The binder, a minibinder with two helices, covers a largely helical surface of a winged helix-turn-helix transcriptional regulator from Actinomycetes. That surface combines a helix near the target's N terminus with another much later in the chain, and it mixes charged side chains with exposed nonpolar ones.

Target sequence: MANQRRDAAEVRASALASGVRLRIIRLTRTQAMTNKELAERLDRDPATTLHHVRKLVDAGFLEPQSPRRGNRGAKEIPYRSRGLPWARGPQNEGAIAEAMLAAFLSEAGELDMKDVAQVRFVLDLTPERREEYERRLEELFEEFDHVAAAPGAERTAVYIAVYPSL

Starting binder: GEEERLLKLLEALQDYEAELEETARRFRRKIRAVLESAEMDEGALAQLQSFLGLFEGLLVRIRGRIRDTRRRIREVRARQ

The predicted pose of the binder on its target:
Amino acid sequence: MANQRRDAAEVRASALASGVRLRIIRLTRTQAMTNKELAERLDRDPATTLHHVRKLVDAGFLEPQSPRRGNRGAKEIPYRSRGLPWARGPQNEGAIAEAMLAAFLSEAGELDMKDVAQVRFVLDLTPERREEYERRLEELFEEFDHVAAAPGAERTAVYIAVYPSL
Amino acid sequence: GEEERLLKLLEALQDYEAELEETARRFRRKIRAVLESAEMDEGALAQLQSFLGLFEGLLVRIRGRIRDTRRRIREVRARQ
């Protein structure tokens, strides 16, 4: 039973180890999208995109929705994500944290680092205040995640790590 | 059952290994390009080498999990 939980966490972690799959999760958080729509939005081949979609469904990050009609006679399955939880917890969630870091580094490796805004600081927080700090960060993300895109909006990725400081 | 679950885990770990290997190859290409440039950027090199080291460490851990999963599959099959 502990092995089954650890094994499931490893499967979930491997599904998150891709910048493309993280983009799929984000795109489908507020609206369900078919594989065709995802492939177009990602500017990628539909077959490759379907491979990613299946990995996310198998790991439980995407849920197929009721089919809808695309072309005449064709049924298309939209997929909706539940988003990524704000993960903090027991040691067997470390695989997910490592996968999230790997995905960030994979994306950062494709950027000019001067285009990556970064800040580091240290706070002295009780466990209760740290939990409040993390809750308020999640609330801030949710506030902006529900805002409709304005003309001229640019896709912005955000990575945040909160960890014990040496 | 248990064998099916472990086979699914093995597939997931092998996919993860492939993603990390691809990323490591991209970093090695970038490092080579920096080293071959007429004006070498030491900051960019150090950063890329640090990222590559992280991916290589993750690869070691994932390969260990793959070996462990294969062993567990063999043990399940031996009990049948």

All structures and binding effects described here are predicted; none are measured. Each design is compared with the parent sequence, the best so far, and its mutations are carried forward only if it improves on that parent.

## Design 1: Q47R+R61Y

On the binder's second helix, Q47 rests against target M113, and R61 forms a salt bridge with target E98. Relative to the parent sequence, Q47R+R61Y is predicted to weaken the association. Its placement is too uncertain to assign contacts. Losing the charge pair is a plausible cause, though either mutation could be responsible.

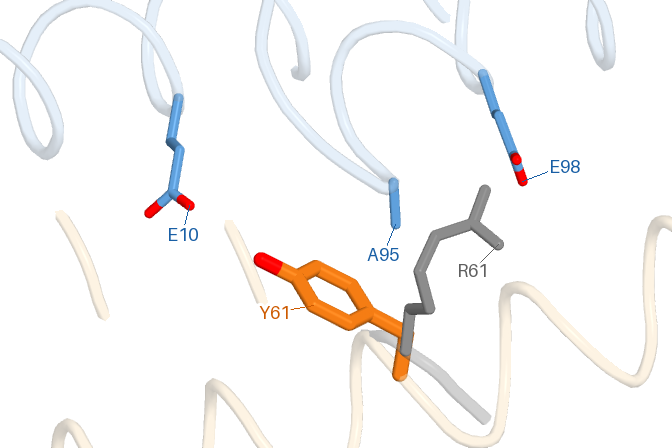
R61Y near target E10, A95 and E98, with the old side chain gray, the new one orange and target residues blue. Throughout, dashed lines are the polar contacts of just the one model drawn; the discussion ignores those that don't recur across predictions.

## Design 2: K8R+A12L

On the binder's first helix, K8 has no steady partner, while A12 touches target V11. The K8R+A12L variant is expected to bind less strongly. No reliable bound structure emerges. Leucine may be too large for the space beside target V11, but it is not tested alone.

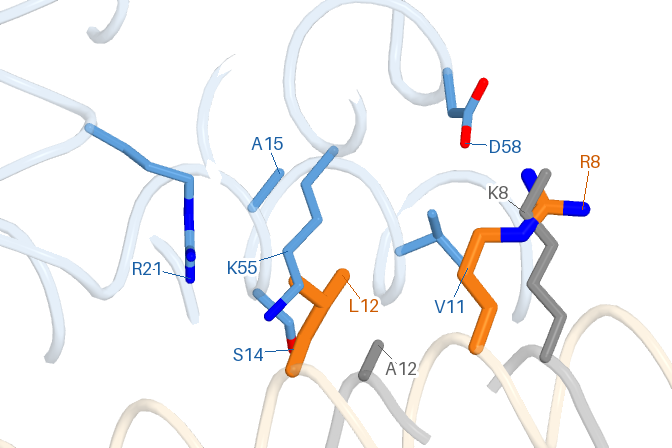
K8R+A12L, with target residues including V11, S14 and K55.

## Design 3: L9E

Binder L9 lies against target D7 and V11. With L9E, binding is expected to be looser than with the parent sequence. The new contacts are uncertain, but glutamate would replace a nonpolar contact with a negative charge beside an aspartate, presumably causing repulsion.

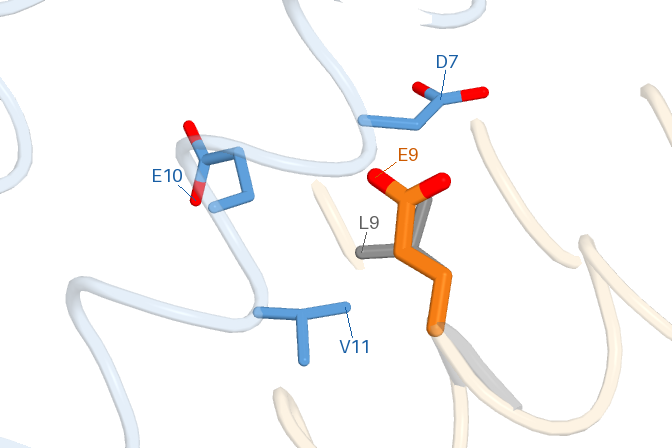
L9E laid onto the earlier design's pose, near target D7, E10 and V11.

## Design 4: D15E+R26K

Binder D15 and R26 form salt bridges with target K55 and E110, respectively. D15E+R26K leaves the predicted association about the same and is not retained. Both bridges persist, suggesting that these sites tolerate a different side chain when its charge is conserved.

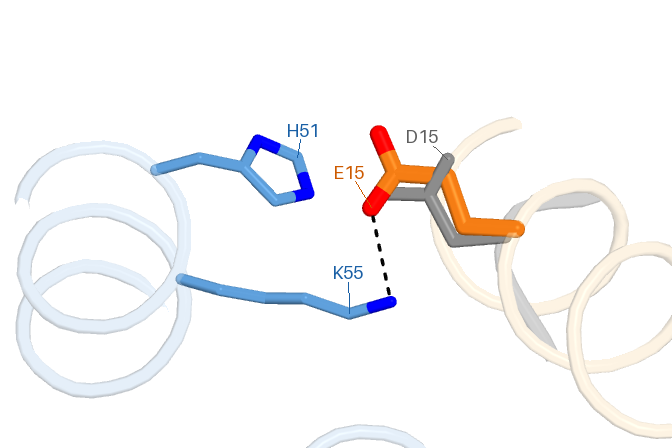
D15E beside target H51 and K55.

## Design 5: R5Y

Near the binder's N terminus, R5 leans on target Q4 and pairs with target D7. The R5Y variant is predicted to bind less strongly. It has no well-defined position on the target, perhaps because neutral tyrosine cannot replace the salt bridge.

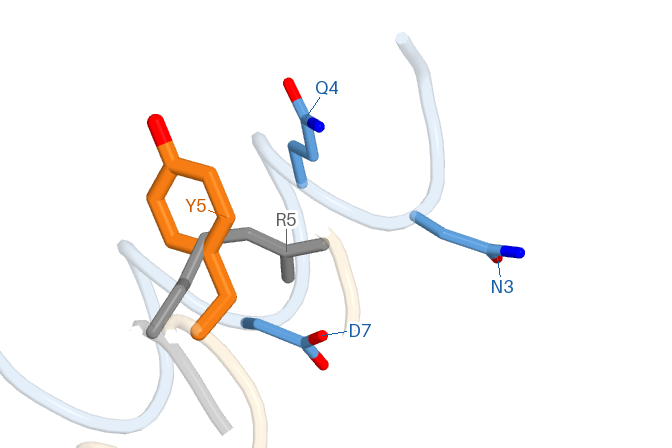
R5Y near target N3, Q4 and D7.

## Design 6: A44V+L58I

On the binder's second helix, A44 makes no consistent contact, and L58 meets target E98 and A102. With A44V+L58I, modelled binding is tighter, and this design becomes the parent sequence.

V44 still lacks a partner, and I58 touches only target E98. Elsewhere, binder F27, L54 and R61 gain contacts with target S106, L101 and E10, respectively, while binder L9 and T23 lose target V11 and S106. The branched isoleucine may reseat the helix, although the mutations' effects cannot be separated.

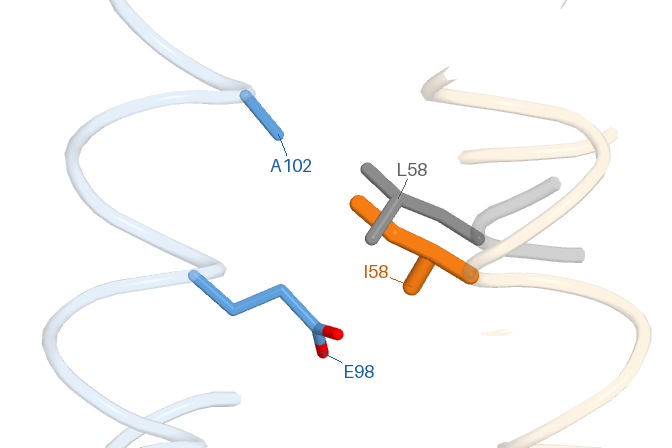
L58I beside target E98 and A102.

## Design 7: L9G+K30R

Binder L9 now touches target D7 and E10, and binder K30 hydrogen-bonds to the backbone of target G109. Relative to the parent sequence, L9G+K30R greatly weakens the computed association. The complex cannot be modelled with confidence. Glycine removes a contacting side chain and tends to destabilize helices, making it the likelier cause, though K30R may contribute.

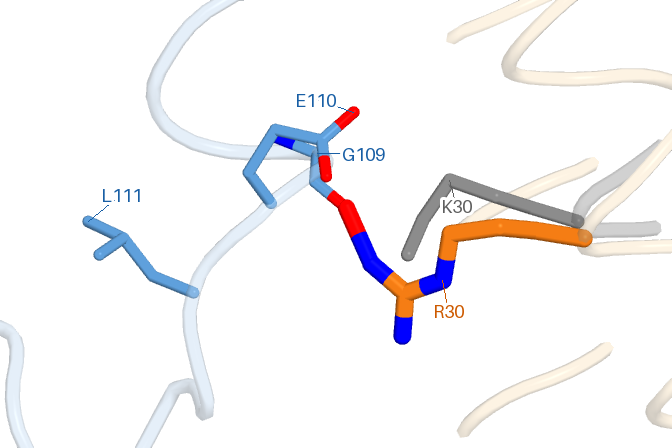
K30R near target G109, E110 and L111.

## Design 8: L13Y

L13, on the binder's first helix, sits against target E10. The L13Y variant is expected to bind about as strongly as the parent sequence, which stays in place. Tyrosine keeps the contact and adds a hydrogen bond to E10. Losses elsewhere, including the bridge from binder R26 to target E110, may offset that gain.

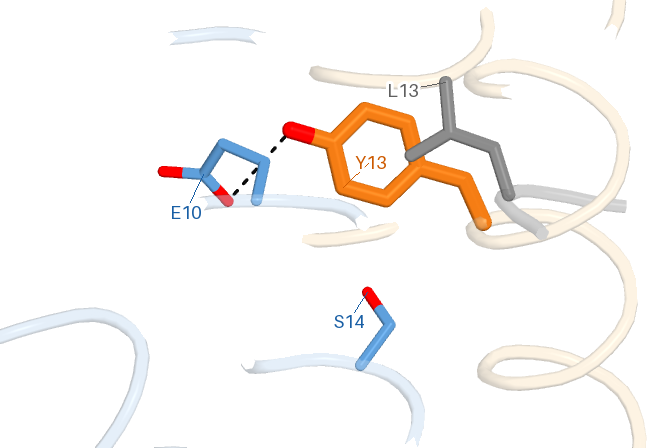
L13Y beside target E10 and S14.

## Design 9: L13A+I58A

Binder L13 and I58, one on each helix, contact target E10 and E98, respectively. With L13A+I58A, predicted binding is far looser. No dependable arrangement of the complex emerges. Shortening both side chains probably removes packing against the target and may also loosen the binder's own fold.

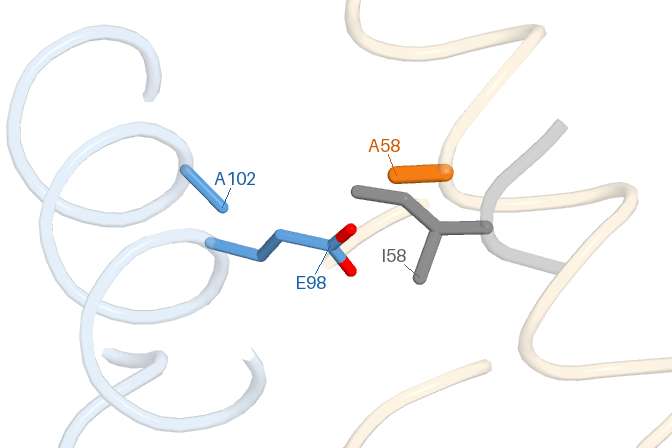
I58A near target E98 and A102.

## Design 10: L6A+D68R

Binder L6 only grazes target D7, and binder D68 has no regular partner. Relative to the parent sequence, L6A+D68R weakens the modelled association. Neither new residue steadily engages the target. Binder T23 and F27 gain contacts, but the bridge from binder R5 to target D7 disappears, along with nearby interactions. The effect therefore seems indirect.

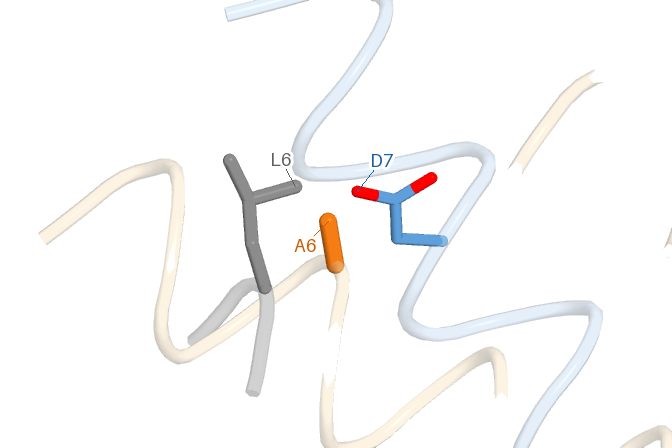
L6A near target D7.

## Design 11: I58Y

Binder I58 rests on target E98. The I58Y variant is predicted to bind less strongly. Tyrosine reaches both E98 and A102 on the target, but binder L54 loses target L105, and binder E19 loses its bridge to target R21. The bulky ring may win local contact at the expense of the wider fit.

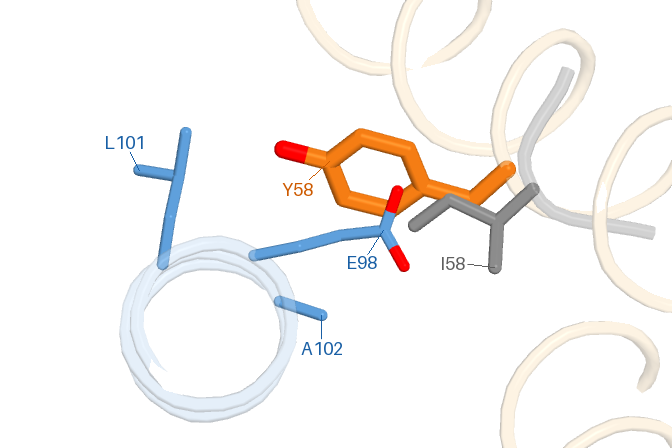
I58Y among target E98, L101 and A102.

## Design 12: L13Y+L54M

Binder L13 touches target E10, while binder L54 covers target L101 and L105. With L13Y+L54M, binding is expected to be tighter, and both mutations are carried forward.

Y13 again hydrogen-bonds to target E10, and M54 lies against target L105. Binder Y16 gains hydrogen bonds to target E98 and the backbone of target A99. Since L13Y alone makes little difference to the same parent, the gain appears to require L54M, alone or together with Y13. Flexible methionine may let the surfaces settle together.

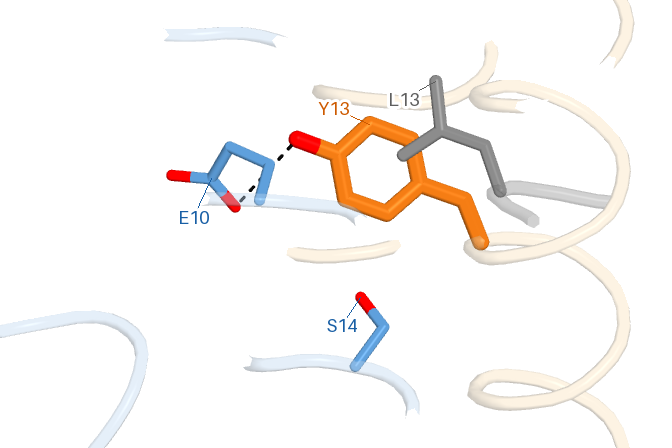
L13Y with target E10 and S14.

## Design 13: Y16L+I58L

Besides making those hydrogen bonds, binder Y16 contacts target S14 and A17. Binder I58 now meets target E98, L101 and A102. Relative to the parent sequence, Y16L+I58L greatly weakens the predicted association.

The binder shifts, and L16 merely brushes target A17, whereas L58 keeps the same partners. Loss of the tyrosine's ring and hydroxyl is the likelier explanation, though neither mutation is isolated.

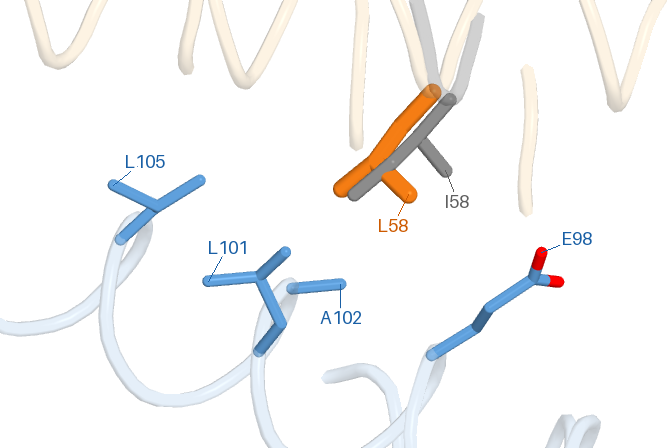
I58L among target E98, L101, A102 and L105.

## Design 14: S50E

S50, on the binder's second helix, has no lasting contact with the target. The S50E variant is predicted to bind more strongly and becomes the parent sequence. E50 forms a salt bridge with R120 in a target loop, probably because glutamate supplies both the reach and the charge that serine lacks.

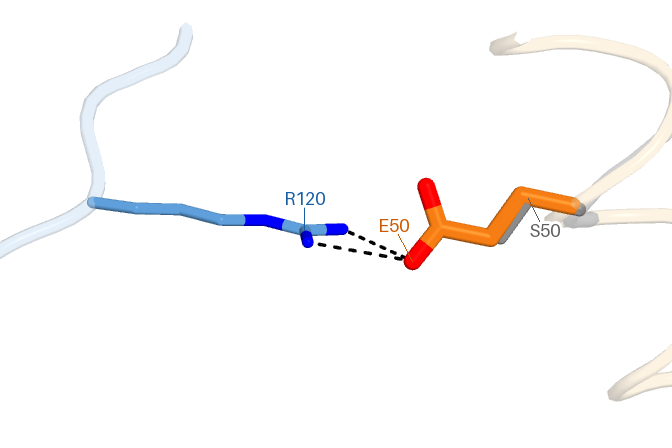
S50E beside target R120.

## Design 15: F55A

Binder F55 presses against target L105. With F55A, computed binding is tighter than with the parent sequence, and the mutation is kept. Alanine scarcely reaches L105, but binder T23 and M54 now contact it, and binder L20 meets target A102. Removing the ring may allow these neighbors to approach more closely.

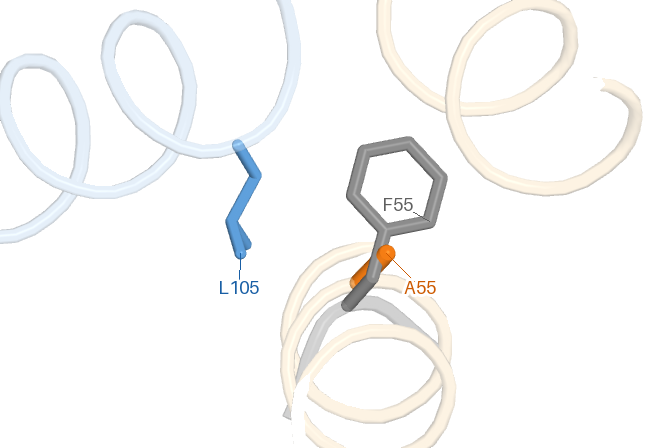
F55A near target L105.

## What the target asks of a binder

The best design overall carries L13Y+A44V+S50E+L54M+F55A+L58I and is predicted to bind far better than the starting binder, with a confidently modelled interface.

Final binder: GEEERLLKLLEAYQDYEAELEETARRFRRKIRAVLESAEMDEGVLAQLQEFLGMAEGILVRIRGRIRDTRRRIREVRARQ

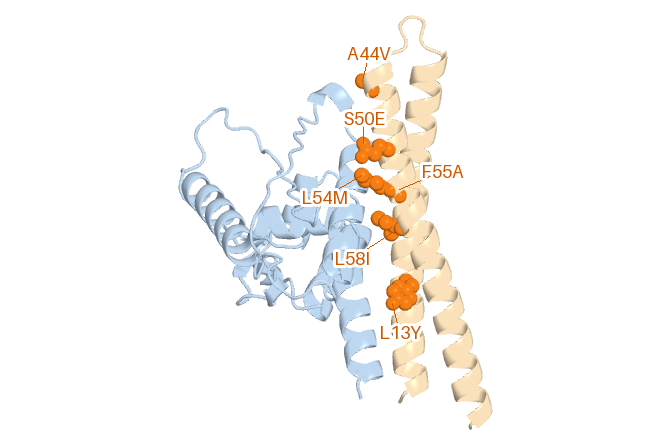
The final complex, with the target pale blue, the binder pale orange and side chains that differ from the start as orange spheres.

The predictions favor a nonpolar center over the target's L101 to M113 stretch, supplied by binder L20, F27, F51, M54 and I58. Fit seems to matter more than bulk: the preferred combination has methionine at 54, alanine at 55 and isoleucine at 58. Tyrosine is favored at binder position 16, where it links the two target regions through packing and hydrogen bonds, while position 13 accepts leucine or tyrosine.

Around this center, the predictions favor complementary charges: positive binder residues at 5, 26 and 61 facing target D7, E110 and E98, and negative ones at 15 and 50 facing target K55 and R120. They disfavor tyrosine at binder positions 5 and 58, and glutamate at 9. The paired mutations also suggest, less directly, avoiding glycine at 9, leucine at 12 or 16, tyrosine at 61, and alanine at both 13 and 58.